# Reading the interface of a minibinder for a DUF1993 protein

Our target was a DUF1993 domain-containing protein from Hypocreomycetidae: MSYTLYDGSVTHALAAVRACQALILKAEAHATATSTPIDQLLDARLAPDMLPLTFQVHMITDTAQKLVARLHNVEPAPTSWPEGLRTLADVRARLDAAAAALEGADRATVEERTDATVTFGMGPGKSAELKAKDYAAGYVVPNVFFHTAMLYSILRKEGVAIGKMDYLTPFIGRYLA

We started from this 73-residue minibinder: MKAKEFKKKFKELGYELPNIKSPDDVLKIMDQSEFPPPNDDKFYELLVELKKAAKEEEKKGKGISKDFNFKDK

Backbone model:
């Protein structure tokens, strides 16, 4: 089977969301073990002028759901931040919904749109048109990976006992069997 | 922060915002800003502050003040 748009976009995004789910689970265990208020962890950031953990979750999940919608030629549903991302339950719900959207993506439908045009937001009243393959390769995958790495790094800075294997396992684990 | 200061700060970031008629207009601006602007952290933080300000104006029961009408000025 050749490597296709689905393999290079949906598969990667789902692995990243699964990595986030696993990392959040460890973050919860850490908060419980150290009696850290979970709100402090959710509001944590790498620097005072950078965005918090919940923004990373927002960007990961919003980018993922927009990918699925656009690859199916459907208008993406709006999502919000910081609204709907104030508790651990909110974070889990957003990650679970993104995973479900990605799992529900239809391979044949996605592949038919490889060269189709998607409209990508460039700021207030601004947009760009890209081929779906270029949108996925040039924006979606780098953006999801960037924010997943940011999520990892914030948690590690806060003392959560995680390593690079916790990030990589959802990507490579199925291939190592 | 007041609407006049918001307009100045967004203009310093290189943006002129549309009219803000409700907090939902700010959400729409966030949704349209997938590709990050320069100083993206500051841009998104400023949008959160603007949304809070718009919600406070709406709670006064008079709608969003004309000071949030960035299109006409």
């Amino acid at each position: 089977m050749s490597y296709t748009l689905y393999d290079g976009s949906v598969t990667h995004a789902l692995a990243a969301v699964r990595a986030c789910q696993a990392l959040i689970l460890k973050a919860e265990a850490h908060a419980t073990a150290t009696s850290t208020p979970i709100d402090q962890l959710l509001d944590a950031r790498l620097a005072p002028d950078m965005l918090p953990l919940t923004f990373q979750v927002h960007m990961i999940t919003d980018t993922a759901q927009k990918l699925v919608a656009r690859l199916h030629n459907v208008e993406p549903a709006p999502t919000s931040w910081p609204e709907g991302l104030r508790t651990l339950a909110d974070v889990r719900a957003r990650l679970d919904a993104a995973a479900a959207a990605l799992e529900g993506a239809d391979r044949a439908t996605v592949e038919e749109r490889t060269d189709a045009t998607v409209t990508f937001g460039m700021g207030p009243g601004k947009s760009a048109e890209l081929k779906a393959k270029d949108y996925a390769a040039g924006y979606v995958v780098p953006n999801v990976f960037f924010h997943t790495a940011m999520l990892y790094s914030i948690l590690r800075k806060e003392g959560v006992a995680i390593g690079k294997m916790d990030y990589l396992t959802p990507f490579i684990g199925r291939y190592l069997a | 922060m007041k609407a006049k200061e918001f307009k100045k700060k967004f203009k310093e970031l290189g943006y002129e915002l549309p009219n803000i008629k409700s907090p939902d207009d700010v959400l729409k601006i966030m949704d349209q800003s997938e590709f990050p602007p320069p100083n993206d952290d500051k841009f998104y933080e400023l949008l959160v502050e603007l949304k809070k300000a718009a919600k406070e104006e709406e709670k006064k029961g008079k709608g969003i003040s004309k000071d949030f009408n960035f299109k006409d000025k």

On the target, the site included a strand and loop running from Phe120 to Pro124, the basic residues Lys66 and Arg70, and a nonpolar patch of Leu51, Phe55 and Trp81, flanked by Arg45 and Glu83. The binder met it mainly with helices 2 and 3 and the loop between them. All structures and outcomes here are a structural model's predictions, plausible but unverified.

## The connecting loop and its flanking helices

We began with E34M/K51R. The binder's loop residue Glu34 had formed a salt bridge with target Arg70 and hydrogen bonds with Gly121 and Tyr139, while Lys51 in helix 3 engaged target Trp81 and Glu83. This design was expected to be a far weaker binder than the start, our first incumbent. The model could not place it reliably. Losing the acid may have hurt, though either change could have been responsible.

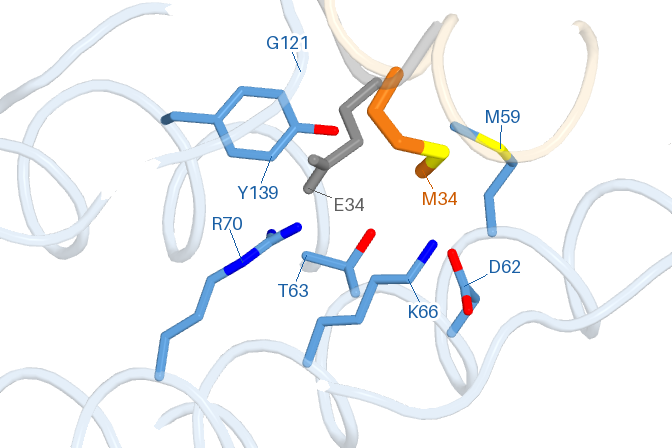
E34M near target Lys66, Arg70 and Gly121, with the old side chain gray, the new one orange and target residues blue. Throughout, dashed lines are the polar contacts of just the one model drawn; the description keeps to bonds found in a majority of the models.

E34D/K55H shortened that acid and replaced Lys55, a helix 3 partner of target Glu83. The pair was computed to be unfavorable, and its placement was uncertain. Aspartate might have fallen short of Arg70, and mostly neutral histidine would be a poor partner for Glu83.

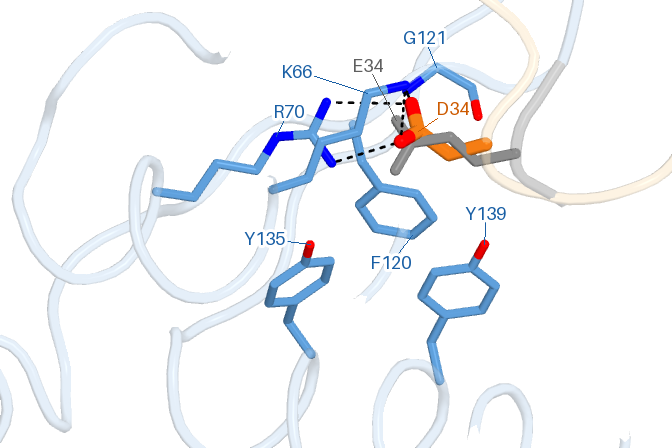
E34D with target Lys66, Arg70, Gly121 and Tyr139.

Q32R/E34D combined the shorter acid with a change at Gln32 in helix 2, whose backbone had hydrogen-bonded to target Met122 and Gly123. By the model, binding was much less likely. No dependable complex emerged, but arginine may have added an unwelcome charge near the target's basic patch.

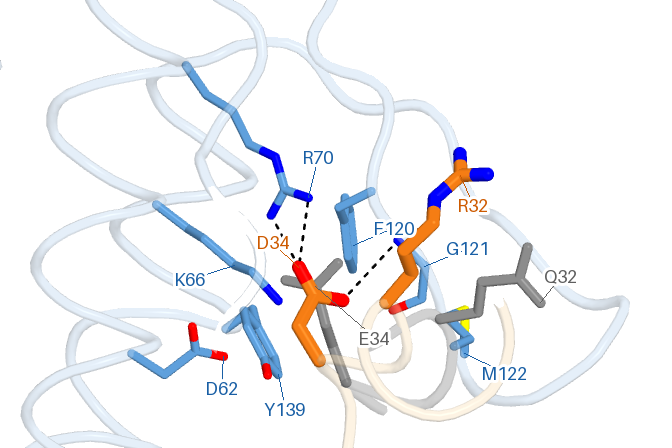
Q32R/E34D among target Asp62, Lys66, Arg70 and Met122.

Q32Y/S33T altered the same glutamine and the loop's Ser33, which had only grazed target Gly121, Gly123 and Pro124. A much weaker binder was expected. Without a trustworthy structure, we could only suspect that bulkier side chains disturbed the backbone pairing.

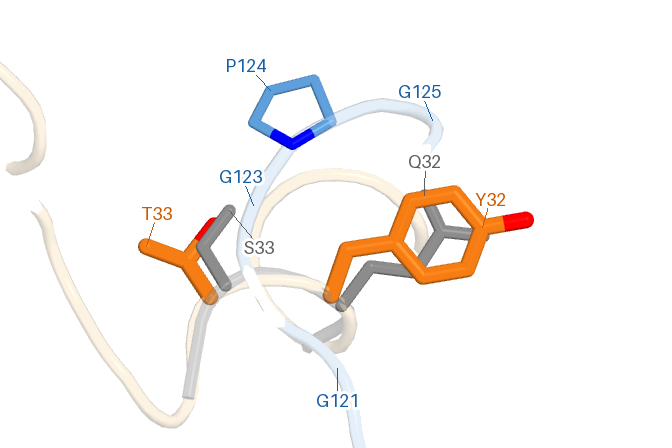
Q32Y/S33T beside target Gly121, Gly123 and Pro124.

F35I removed a loop ring that had rested against target Phe120 and Met122, at a position whose backbone bonded to Gly121. The change was computed to be unfavorable. The binding geometry was unresolved, though branched isoleucine probably covered this surface less well than a flat ring.

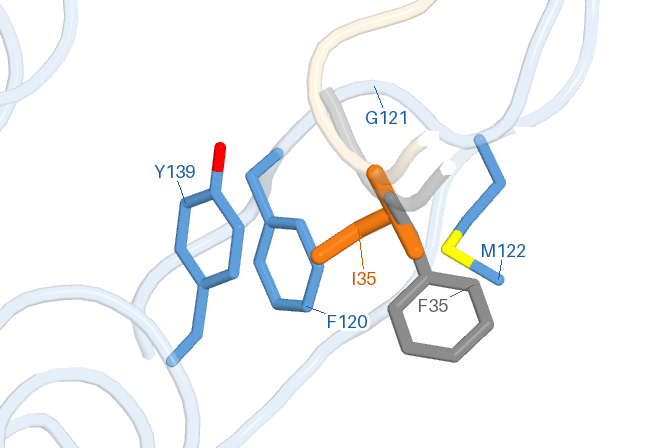
F35I with target Phe120, Gly121 and Met122.

Q32E/D41K put an acid at the backbone-pairing position and reversed the charge of Asp41, which had leaned from helix 3 against target Met50 and Leu51. The model rated this design less likely to bind. It offered no reliable contacts to explain why, and the changes could not be separated.

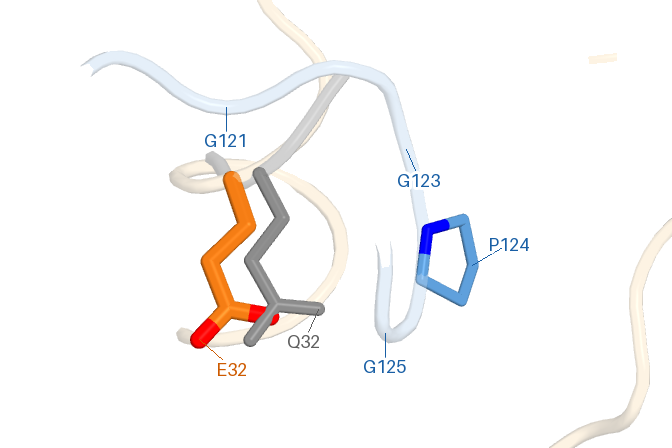
Q32E near target Gly121, Gly123 and Pro124.

S33N/D41R replaced the serine that skimmed the target loop and the aspartate beside target Met50 and Leu51. This was expected to be a weaker binder. Asn33 still made only glancing contact. Arg41 reached target Pro48 and Asp49, hydrogen-bonding to the Pro48 backbone, but sat near target Arg45, which lost its salt bridge to binder Glu45. Binder Glu34 also lost its backbone pairing with Gly121. Charge repulsion was a plausible contributor.

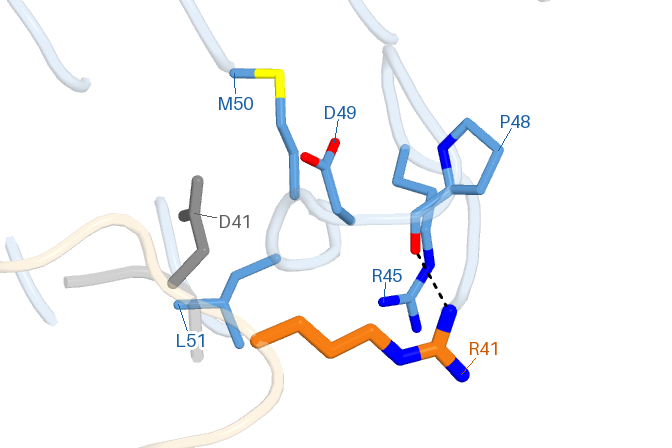
D41R among target Arg45, Pro48, Asp49 and Leu51.

E34F, on its own, exchanged the acid paired with target Arg70 for an aromatic ring. It was computed to be strongly unfavorable. The model settled on no clear arrangement, perhaps because phenylalanine could supply neither the salt bridge nor the side-chain hydrogen bond to target Gly121.

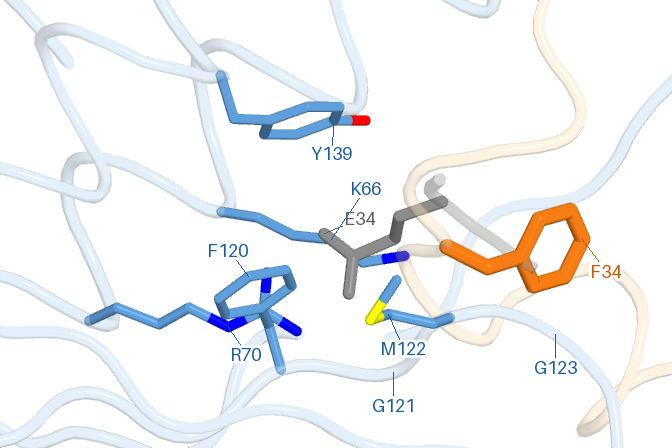
E34F with target Lys66, Arg70, Phe120 and Gly121.

## Helix 3 and the target's Trp81 loop

Q32F/V48S changed the glutamine paired with target Met122 and Gly123, along with Val48 in helix 3, which had nestled against target Trp81 and Pro82. Binding became far less likely, by the model, and no convincing complex formed. A ring at 32, a lost nonpolar contact at 48, or both could have been the cause.

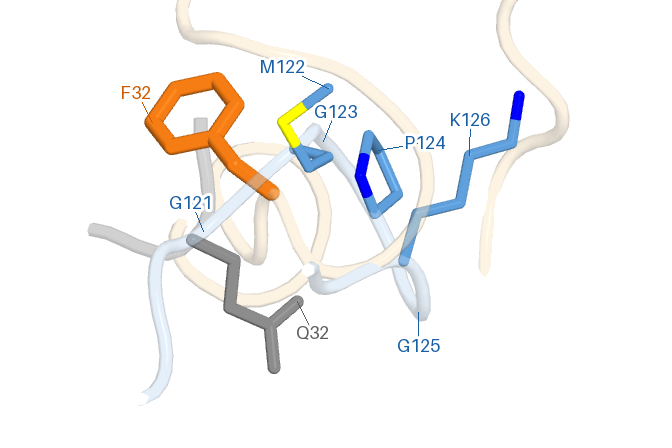
Q32F laid onto the earlier design's pose, near target Met122, Gly123 and Pro124.

K55R swapped one base for another at a salt bridge with target Glu83. This design was expected to be a far stronger binder and became the incumbent. Arg55 kept the bridge and also lay against Glu83, while binder Gln32 gained contact with target Pro124. Arginine's longer reach and broad charged group probably suited the acid better than lysine or histidine did.

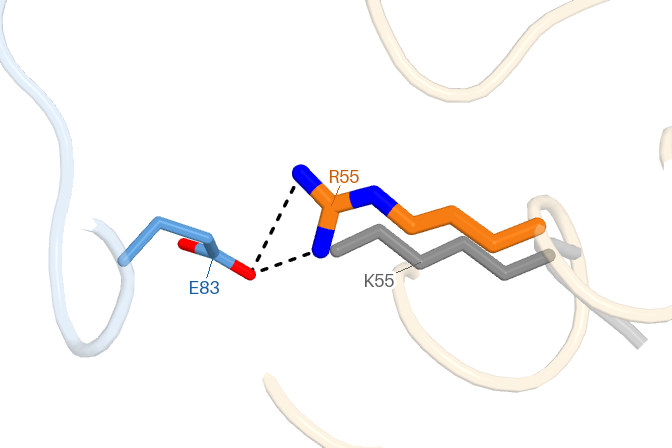
K55R opposite target Glu83.

## Around the target's strand and Pro124

With Arg55 carried forward, S33Y/E34L replaced the lightly engaged serine and the glutamate that bridged to target Arg70 and touched Lys66, Phe120 and Tyr139. The combination was computed to be highly unfavorable, with no credible placement. That fitted a need for glutamate at 34, although the tyrosine's effect remained unknown.

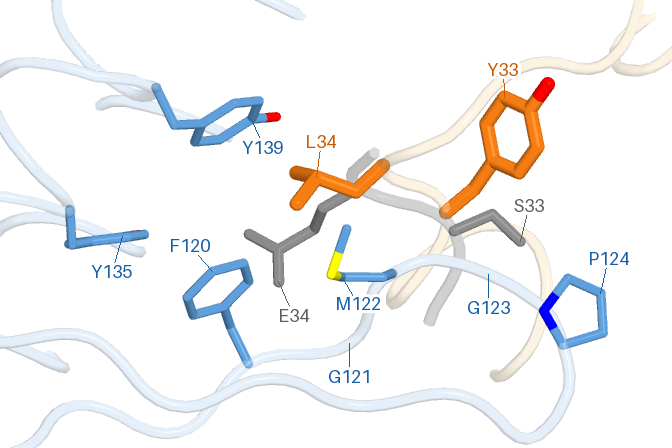
S33Y/E34L with target Phe120, Gly121, Pro124 and Tyr139.

S33F/F35W enlarged both neighbors of Glu34: the serine that brushed target Pro124 and the phenylalanine on target Phe120 and Met122. The model judged this design more likely to bind, making it the incumbent. Phe33 now lay across target Met122, Gly123 and Pro124, and Trp35 preserved the old ring's contacts. Glu34 gained a hydrogen bond to target Tyr135, while binder Tyr15 left Pro124. Greater nonpolar coverage probably helped, but this design alone could not divide the credit.

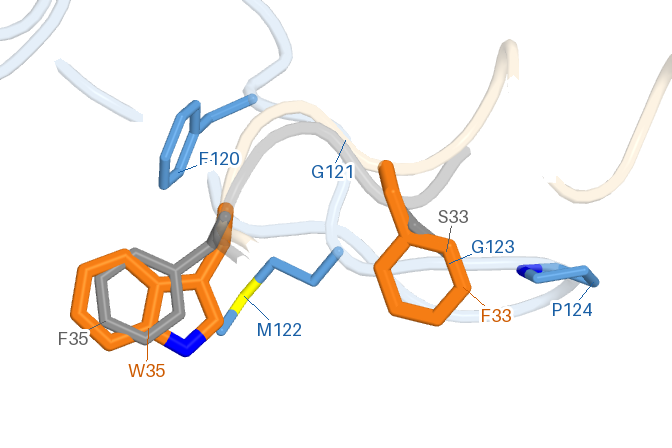
S33F/F35W along target residues Phe120 through Pro124.

## Helix 2 and the adjoining loop

On that background, M30A trimmed a helix 2 methionine that had touched target Phe55 and Trp81. We were left with a binder expected to be weaker. Ala30 made no lasting contact, binder Ile29 parted from target Pro124, and binder Lys51 lost its hydrogen bond to Trp81. Alanine was presumably too short to reach the aromatic patch.

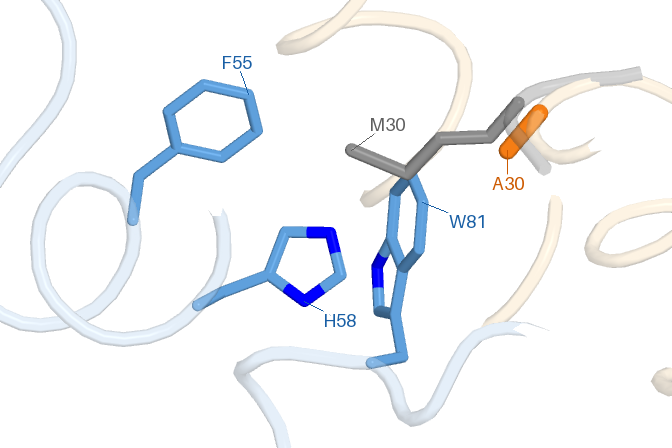
M30A facing target Phe55, His58 and Trp81.

Q32Y now came alone, at a glutamine that both paired with the target backbone and rested on Gly123 and Pro124. It was computed to be very unfavorable. Tyr32 retained the backbone bonds, but neither it nor Ile29 held target Pro124, and Glu34 no longer pressed against target Tyr135. The ring may have fitted this turn poorly, though these modest shifts hardly explained so large an effect.

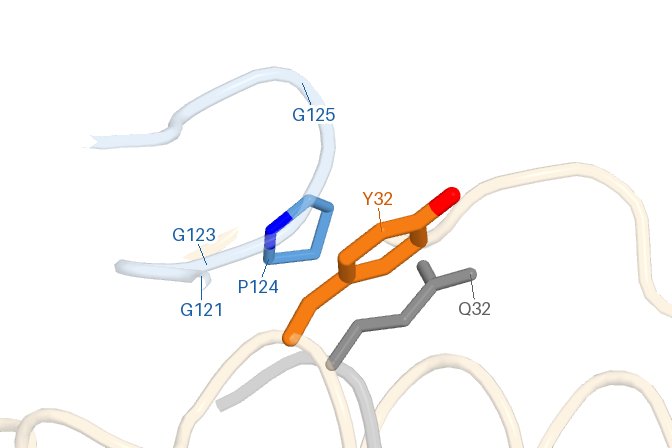
Q32Y beside target Gly123, Pro124 and Gly125.

F33N put a small amide in place of the ring covering target Met122, Gly123 and Pro124. By the model, this design was much less likely to bind, and its position on the target was uncertain. Since Trp35 remained, Phe33 evidently mattered in its own right, probably through nonpolar contact.

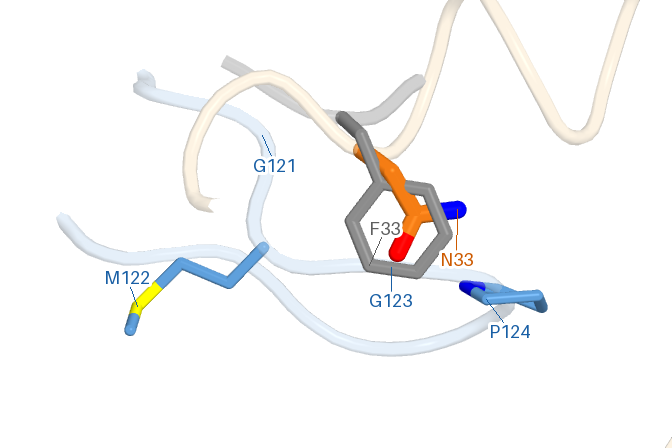
F33N with target Met122, Gly123 and Pro124.

W35Y substituted a phenol for the indole lying on target Phe120 and Met122. The result was expected to be a far weaker binder. Tyr35 kept those contacts and the backbone bond to Gly121, yet Phe33 lost target Met122, and Glu34 lost its contact with target Lys66 and its hydrogen bond to Tyr135. The larger indole may have helped seat the whole loop.

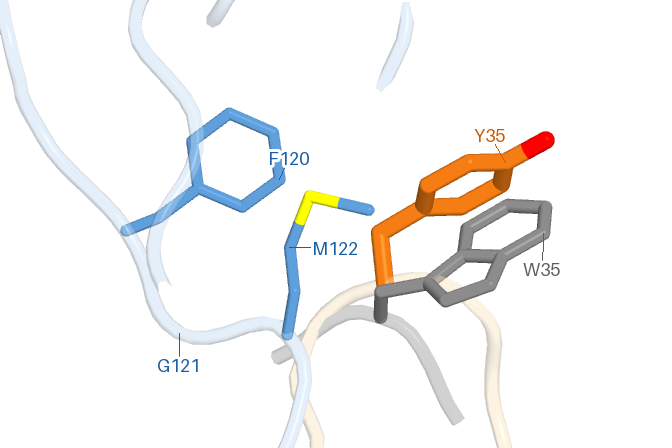
W35Y against target Phe120, Gly121 and Met122.

## The interface as a whole

The best design carried S33F/F35W/K55R and was expected to be a far stronger binder than the start, with a confidently modelled interface: MKAKEFKKKFKELGYELPNIKSPDDVLKIMDQFEWPPPNDDKFYELLVELKKAAREEEKKGKGISKDFNFKDK

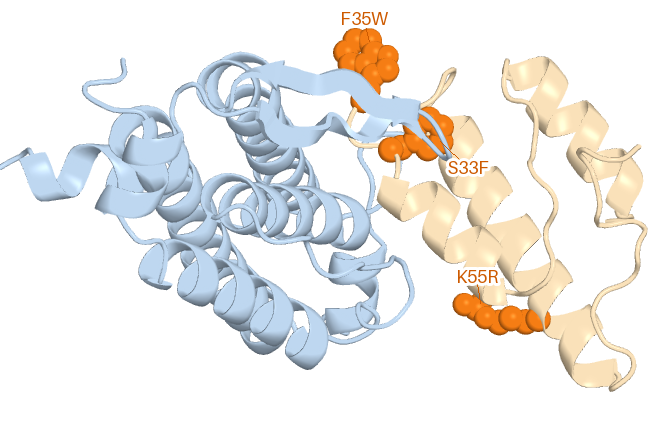
The final complex, with the target pale blue, the binder pale orange and side chains that differ from the start as orange spheres.

So what did this target want? The predictions favored a binder whose backbone paired with target Gly121 through Gly123, carrying glutamine at 32, phenylalanine at 33 over Pro124, glutamate at 34 reaching Arg70, and a large aromatic, preferably tryptophan, at 35 on Phe120 and Met122. From the helices, they favored a long nonpolar side chain at 30 for target Phe55 and Trp81, and arginine at 55 for target Glu83. Binder Val48 and Lys51 also made contacts, but were never changed alone.

The predictions argued against tyrosine at 32, a small polar residue at 33, replacing glutamate at 34, isoleucine or tyrosine at 35, and alanine at 30. More tentatively, since it appeared only in paired changes, they disfavored positive charge at 41, near the target's Arg45.